Designing a minibinder for a bacterial HMA domain

How can a helical binder grip a surface made of both helix and strand? This site on a bacterial HMA domain-containing protein mixes small hydrophobic side chains with polar groups, and any polar group that gives up its water needs a new partner.

The target sequence is: MTSVLLTVPEISCAHCAQSIVKALSPEAGVKHVSVDVDHQQVRLDFDPATISLDRVREIMEEEEYPVTEVTEVAQA

The starting 92-residue binder is: SLREAGRDAIEALEDLAEEVEDPAEVYVMINLIRTVIDFDLVSEETYKSLVDAFDDLKEIYKKDPSGKEAKKINDAFMAEMEKEIAARKANS

Predicted starting complex, target first:
């Protein structure tokens, strides 16, 4: 299980959050999606054996929310 | 508080996700609740309706494993959110 924070500058409103959740949540291997509209970030937990970060970035680009930066969330 | 109610709803939906064959719609709802909790996307009244609908969703999946009725509840909630978002844009 990998946790990342995606920087998505195109996030501007609650509708953006809805669209992102609907695009990522059904994907196999995606476990947790949370969209921070104020900071234009998406928290994502996924299984790298099932879905790649490249695939996640591809899905986001298809929805017109390109990811500009990925930060890996360290374990406590 | 709303955060406590949201966490309880997420836990119930996580249990539901383990019981259904295709939990994709369940994960959509879980993640919407997480986002709503963090960013106050809907009114308190709509949020309480969401929490109530999750108990209903669990029972509806058990009675109808095809998920048709459960999908109707999810779609109704999504439509309610879209109405609130549109109303806020019209007023801003």

All structures here, and all verdicts on whether binding rises, falls or holds, are computed rather than measured. Each mutant carries substitutions in the current lead, the best binder so far.

Tyr27Lys/Met81Tyr replaces a tyrosine resting on target Ser25 and a methionine with no lasting target contact. Does it outperform the starting design? No, they are predicted to perform alike, so the start remains the lead. Lys27 still meets target Ser25, and Tyr81 reaches target Ala14 without evident net benefit.

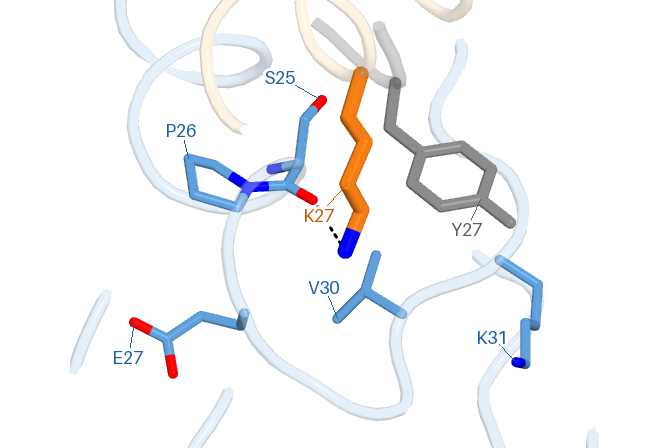
Tyr27Lys near target Ser25 and Pro26, with the old side chain gray, the new one orange and target residues blue. Throughout, dashed lines are the polar contacts of just the one model drawn; the description keeps to bonds found in a majority of the models.

Binder Asn31 lies against target Val21 and Val33, hydrogen-bonding to Ser25 and the Val33 backbone, while binder Leu32 covers target Gln18 and Val21. Which binds more tightly, Asn31Tyr/Leu32Glu or the current lead? The lead, by a wide predicted margin. The mutant cannot be placed reliably. Tyrosine may disrupt the amide's hydrogen bonds, and glutamate may bury a charge.

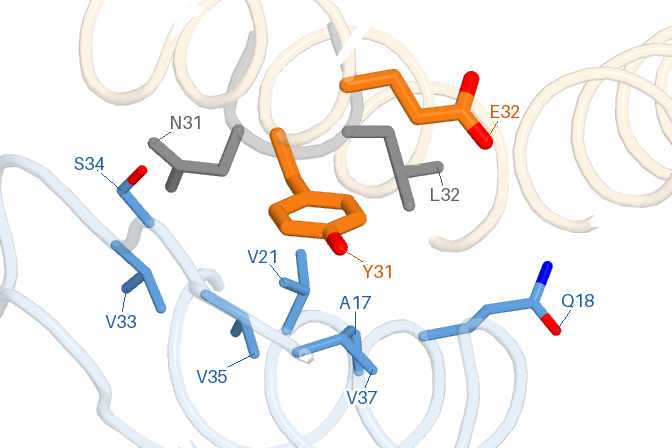
Asn31Tyr/Leu32Glu near target Gln18, Val21 and Val33.

Tyr27Ser/Phe39Arg/Leu41Phe changes residues touching target Ser25, the Val35–Asp36 stretch and Ala14, respectively. Is that bad news? Yes, predicted binding suffers badly. No dependable complex emerges, so the cause is uncertain, though trading phenylalanine's ring for a charge could sacrifice hydrophobic packing.

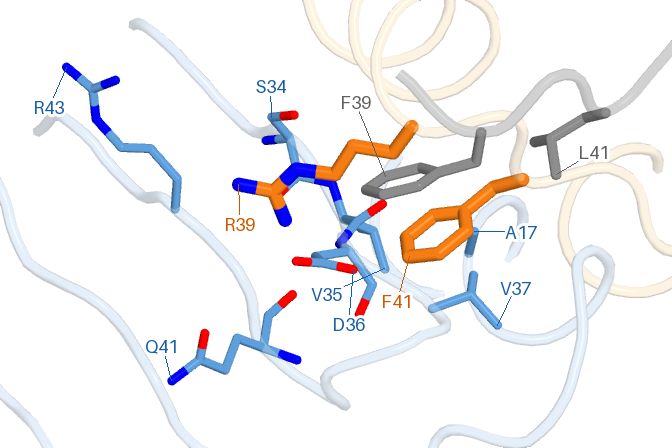
Phe39Arg/Leu41Phe overlaid on the earlier design's pose, near target Val35, Asp36 and Val37.

Tyr27Lys/Thr46Ser alters the neighbor of target Ser25 and a helix 3 threonine lacking steady target contact. Does it outperform the current lead? Yes, it is predicted to, and it becomes the lead. Lys27 stays on target Ser25, and Ser46 gains no partner. Binder Arg34 moves its hydrogen bond from target His32 to the Lys31 backbone, and binder Met78 reaches target Ala14. The benefit may be indirect, since Lys27 brought no gain alongside Tyr81.

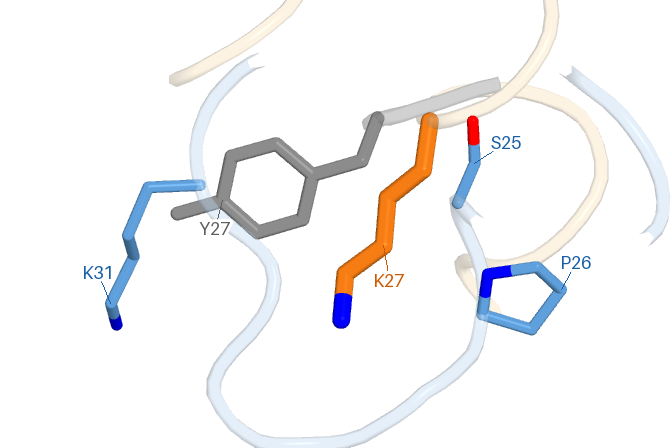
Tyr27Lys near target Ser25, Pro26 and Lys31.

Binder Thr35 sits against target Ser34 and Val35, hydrogen-bonding to the latter's backbone, and binder Met81 now touches target Ala14. Which binds more tightly, Thr35Phe/Met81Leu or the current lead? The prediction strongly favors the lead. The mutant finds no convincing orientation, perhaps because phenylalanine is too bulky for threonine's place.

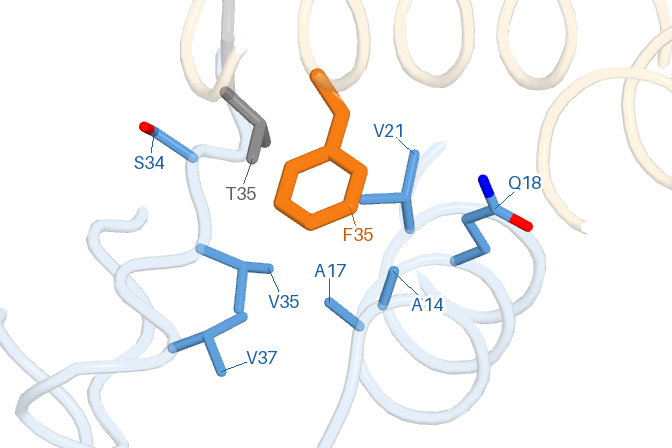
Thr35Phe near target Ala17, Ser34 and Val35.

Lys27Glu/Asn31Gln reverses a charge beside target Ser25 and lengthens the amide bonded to target Ser25 and Val33. Does binding suffer? Yes, severely in the prediction. The binding geometry becomes uncertain. An extra methylene could misalign the amide, though the charge reversal may contribute.

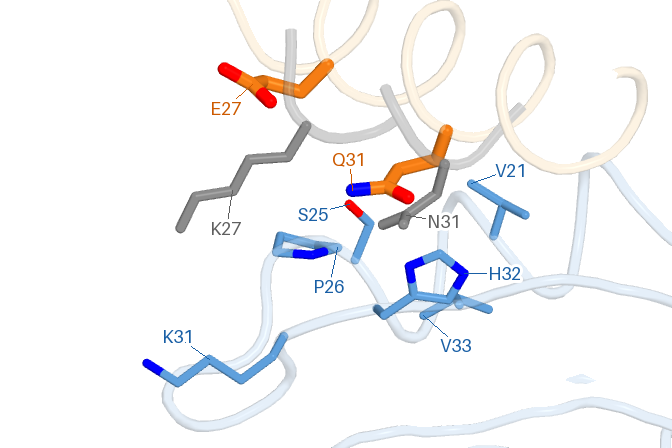
Lys27Glu/Asn31Gln near target Ser25 and Val33.

Ala9Leu/Ser66Lys/Ala86Glu changes positions in helices 1 and 4, none in steady contact with the target. Does it beat the current lead? Yes, modelled binding improves, and all three substitutions carry forward. They remain off the interface, but the binder shifts. Its Lys27 hydrogen-bonds to the target Ser25 backbone and its Leu41 meets target Ala14 and Val37, while its Asp38 releases target His32 and Ser34. This reseating may explain the gain, which cannot be assigned to one substitution.

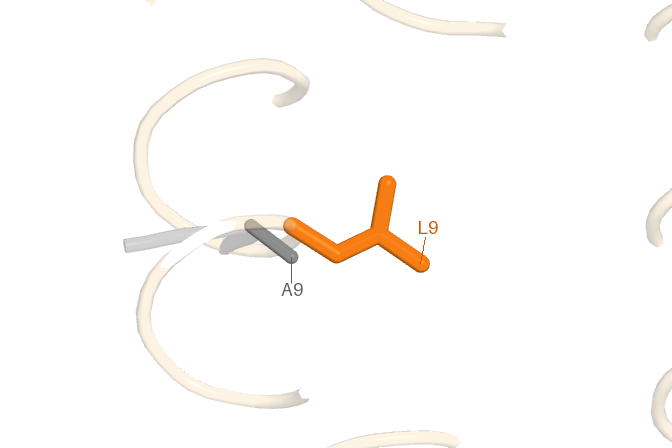
Ala9Leu, with no target residue near enough to draw.

Binder Val28 rests on target Lys22, binder Asn31 bridges target Ser25 and Val33, and binder Asp52 grazes target Gln18. Which holds tighter, Val28Phe/Asn31Gln/Asp52Glu or the current lead? The lead is predicted to, by far. The mutant has no trustworthy placement. Gln31 again accompanies a collapse, which casts suspicion on it without isolating it.

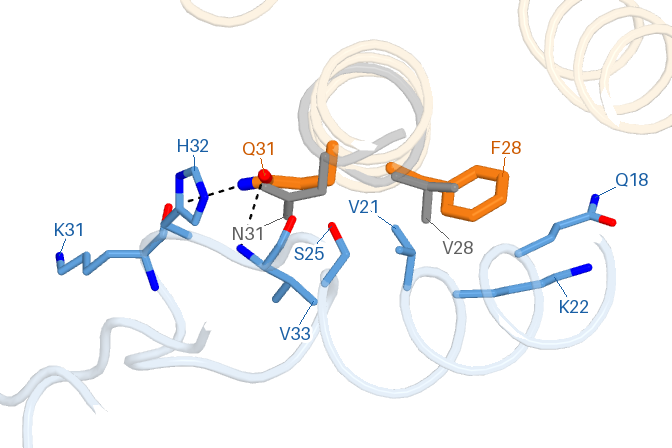
Val28Phe/Asn31Gln near target Lys22, Ser25 and Val33.

Leu32Met/Thr35Trp replaces the leucine on target Gln18 and Val21 and the threonine on target Val35. Is this bad news? Yes, computed binding drops sharply. Met32 keeps leucine's partners, and Trp35 retains a backbone hydrogen bond while adding target Ala14, Ala17 and Gln18. However, the binder shifts, its Phe39 leaving target Ser34 and its Leu41 leaving target Ala14 and Val37. The large indole plausibly pries these neighbors away.

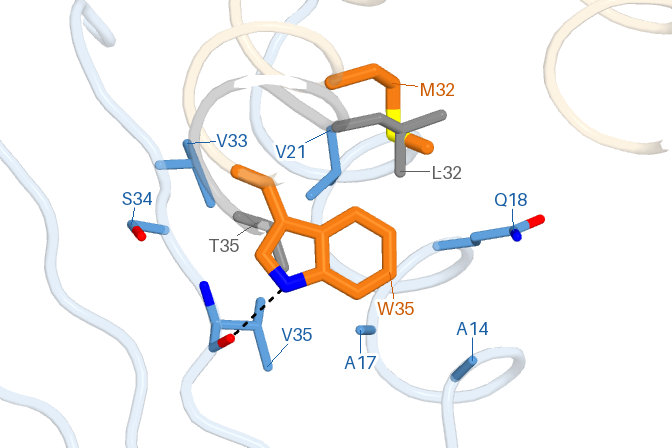
Leu32Met/Thr35Trp near target Ala14, Gln18, Val21 and Val35.

Leu32Ile/Leu41Tyr changes that same helix 2 leucine and the loop leucine spanning target Ala14 and Val37. Does it outperform the current lead? No, it is predicted to underperform. Ile32 only brushes target Val21, Tyr41 keeps just target Val37, and binder Ser49 loses target Gln18. Leucine's shape apparently fits better at one or both positions.

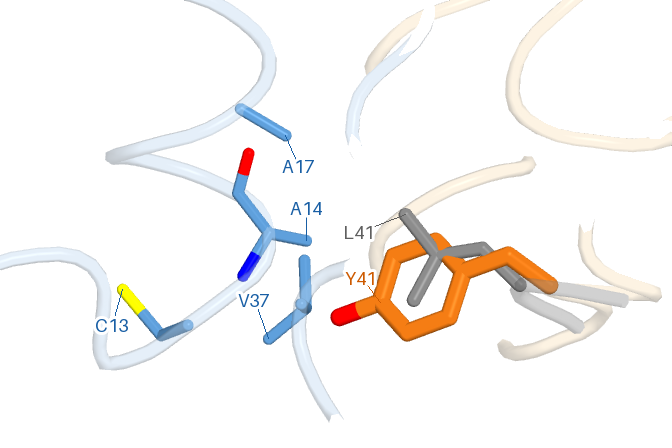
Leu41Tyr near target Ala14 and Val37.

Leu9Ala/Leu41Lys restores an alanine away from the interface and puts a charge where leucine meets target Ala14 and Val37. Which binds more tightly, mutant or current lead? The lead, as modelled. Lys41 keeps target Val37 and forms a salt bridge with target Asp38, but loses Ala14. The binder's own Asp38 regains hydrogen bonds to target His32 and Ser34. These polar gains seem not to repay the lost packing, although removing Leu9 may also matter.

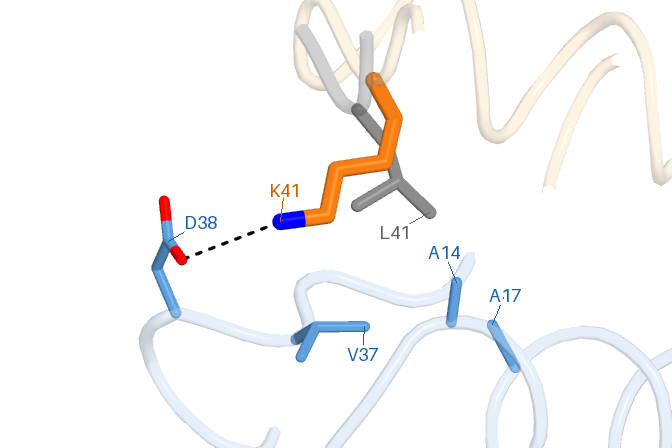
Leu41Lys near target Ala14, Val37 and Asp38.

On binder helix 3, Glu45 touches target Cys13 and Ala14, and Ser49 hydrogen-bonds to target Gln18. Does Glu45Ile/Ser49Leu hurt? No, predicted binding rises, and this mutant becomes the lead. Both new side chains lie against target Ala14 and His15, with Leu49 also on Gln18. Burying this helical surface probably outweighs the lost hydrogen bond.

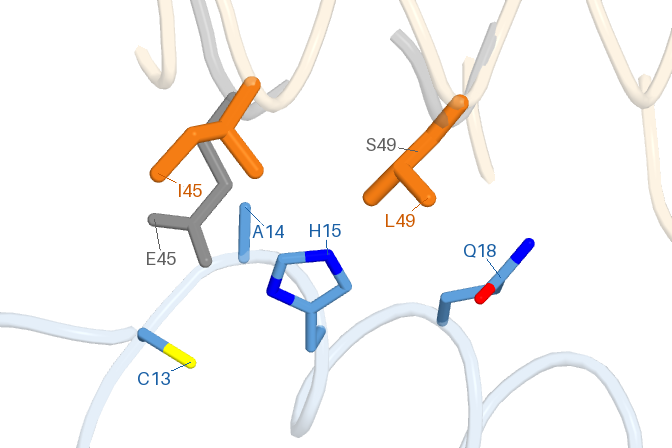
Glu45Ile/Ser49Leu near target Ala14, His15 and Gln18.

Binder Arg34 leans on target His32 and bonds to the Lys31 backbone, binder Ile45 covers target Ala14 and His15, and binder Leu50 has no steady target partner. Does Arg34Tyr/Ile45Glu/Leu50Ile outperform the current lead? No, they are predicted to perform alike, and the lead stays. Tyr34 keeps target His32, while Glu45 touches target Ala14 and bonds to the His15 backbone. That may offset the lost bonds to target Lys31 and Ser25 and binder Leu49's lost contact with His15. Ile45 thus appears replaceable.

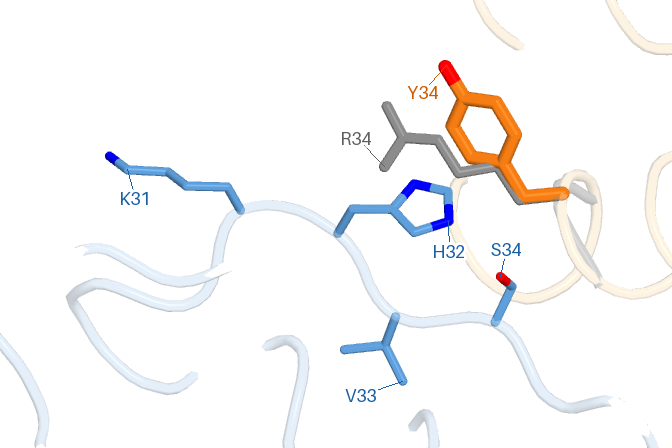
Arg34Tyr near target Lys31 and His32.

Thr35Arg/Leu49Ser replaces the threonine bonded to target Val35 and the leucine over target Ala14, His15 and Gln18. Which binds more tightly, mutant or current lead? The lead is expected to be far tighter. No reliable arrangement is found for the mutant. Earlier leads docked with Ser49, so the long, charged arginine is the likelier disruption.

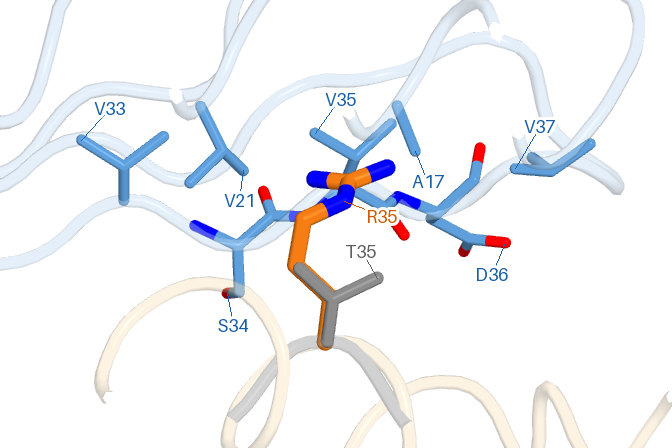
Thr35Arg overlaid on the earlier design's pose, near target Ser34 and Val35.

Asn31Arg/Leu32Phe/Asp56Gln changes the helix 2 pair on target Val21, plus an aspartate without steady target contact. Is it bad news? Yes, predicted binding falls steeply. The complex is too uncertain to read, but larger side chains could crowd the middle of the interface.

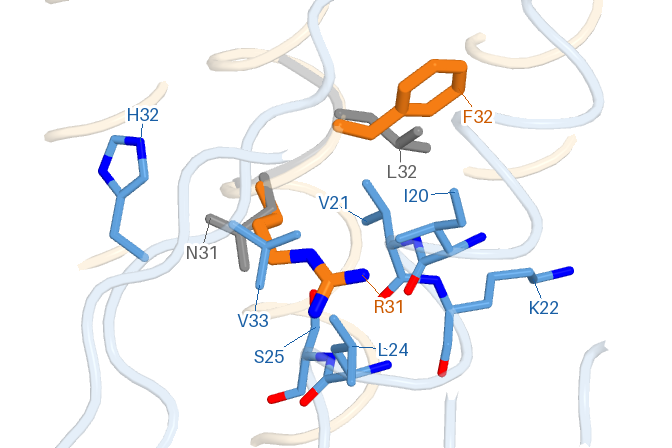
Asn31Arg/Leu32Phe overlaid on the earlier design's pose, near target Val21, Ser25 and Val33.

Lys27Ala/Leu49Ala trims the lysine bonded to target Ser25 and the leucine on target Ala14, His15 and Gln18. Does it outperform the current lead? No, it is predicted to do far worse. Ala27 touches target Ser25 without the hydrogen bond, Ala49 reaches only target Gln18, and binder Asn31 loses target Val21. Alanine seems too short at one or both positions.

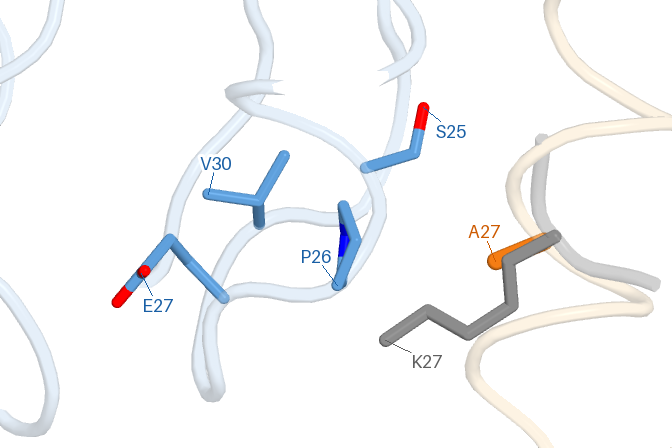
Lys27Ala near target Ser25 and Pro26.

The best design overall carries Ala9Leu/Tyr27Lys/Glu45Ile/Thr46Ser/Ser49Leu/Ser66Lys/Ala86Glu. Its interface is confidently modelled, and its predicted binding is far better than the start's.

Its sequence is: SLREAGRDLIEALEDLAEEVEDPAEVKVMINLIRTVIDFDLVSEISYKLLVDAFDDLKEIYKKDPKGKEAKKINDAFMAEMEKEIEARKANS

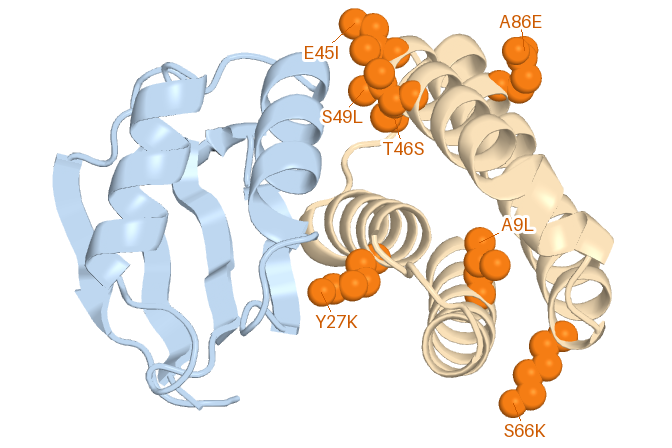
The final complex, with the target pale blue, the binder pale orange and side chains that differ from the start as orange spheres.

Against this target, the predictions favor compact polar residues on binder helix 2, Asn31 and Thr35, which hydrogen-bond to the target's strand backbone at Val33 and Val35. Around them they favor hydrophobic cover: Leu32 on target Gln18 and Val21, Phe39 along the strand, Leu41 on target Ala14 and Val37, and Leu49 on target Ala14, His15 and Gln18. Binder Lys27 offers a bond to the target Ser25 backbone, positions 34 and 45 appear more tolerant, and distant substitutions may improve seating. Because substitutions came in groups, these preferences are inferences. The predictions argue against enlarging binder residues 31 or 35, replacing the leucines at 32 and 41, or shrinking 27 and 49 together.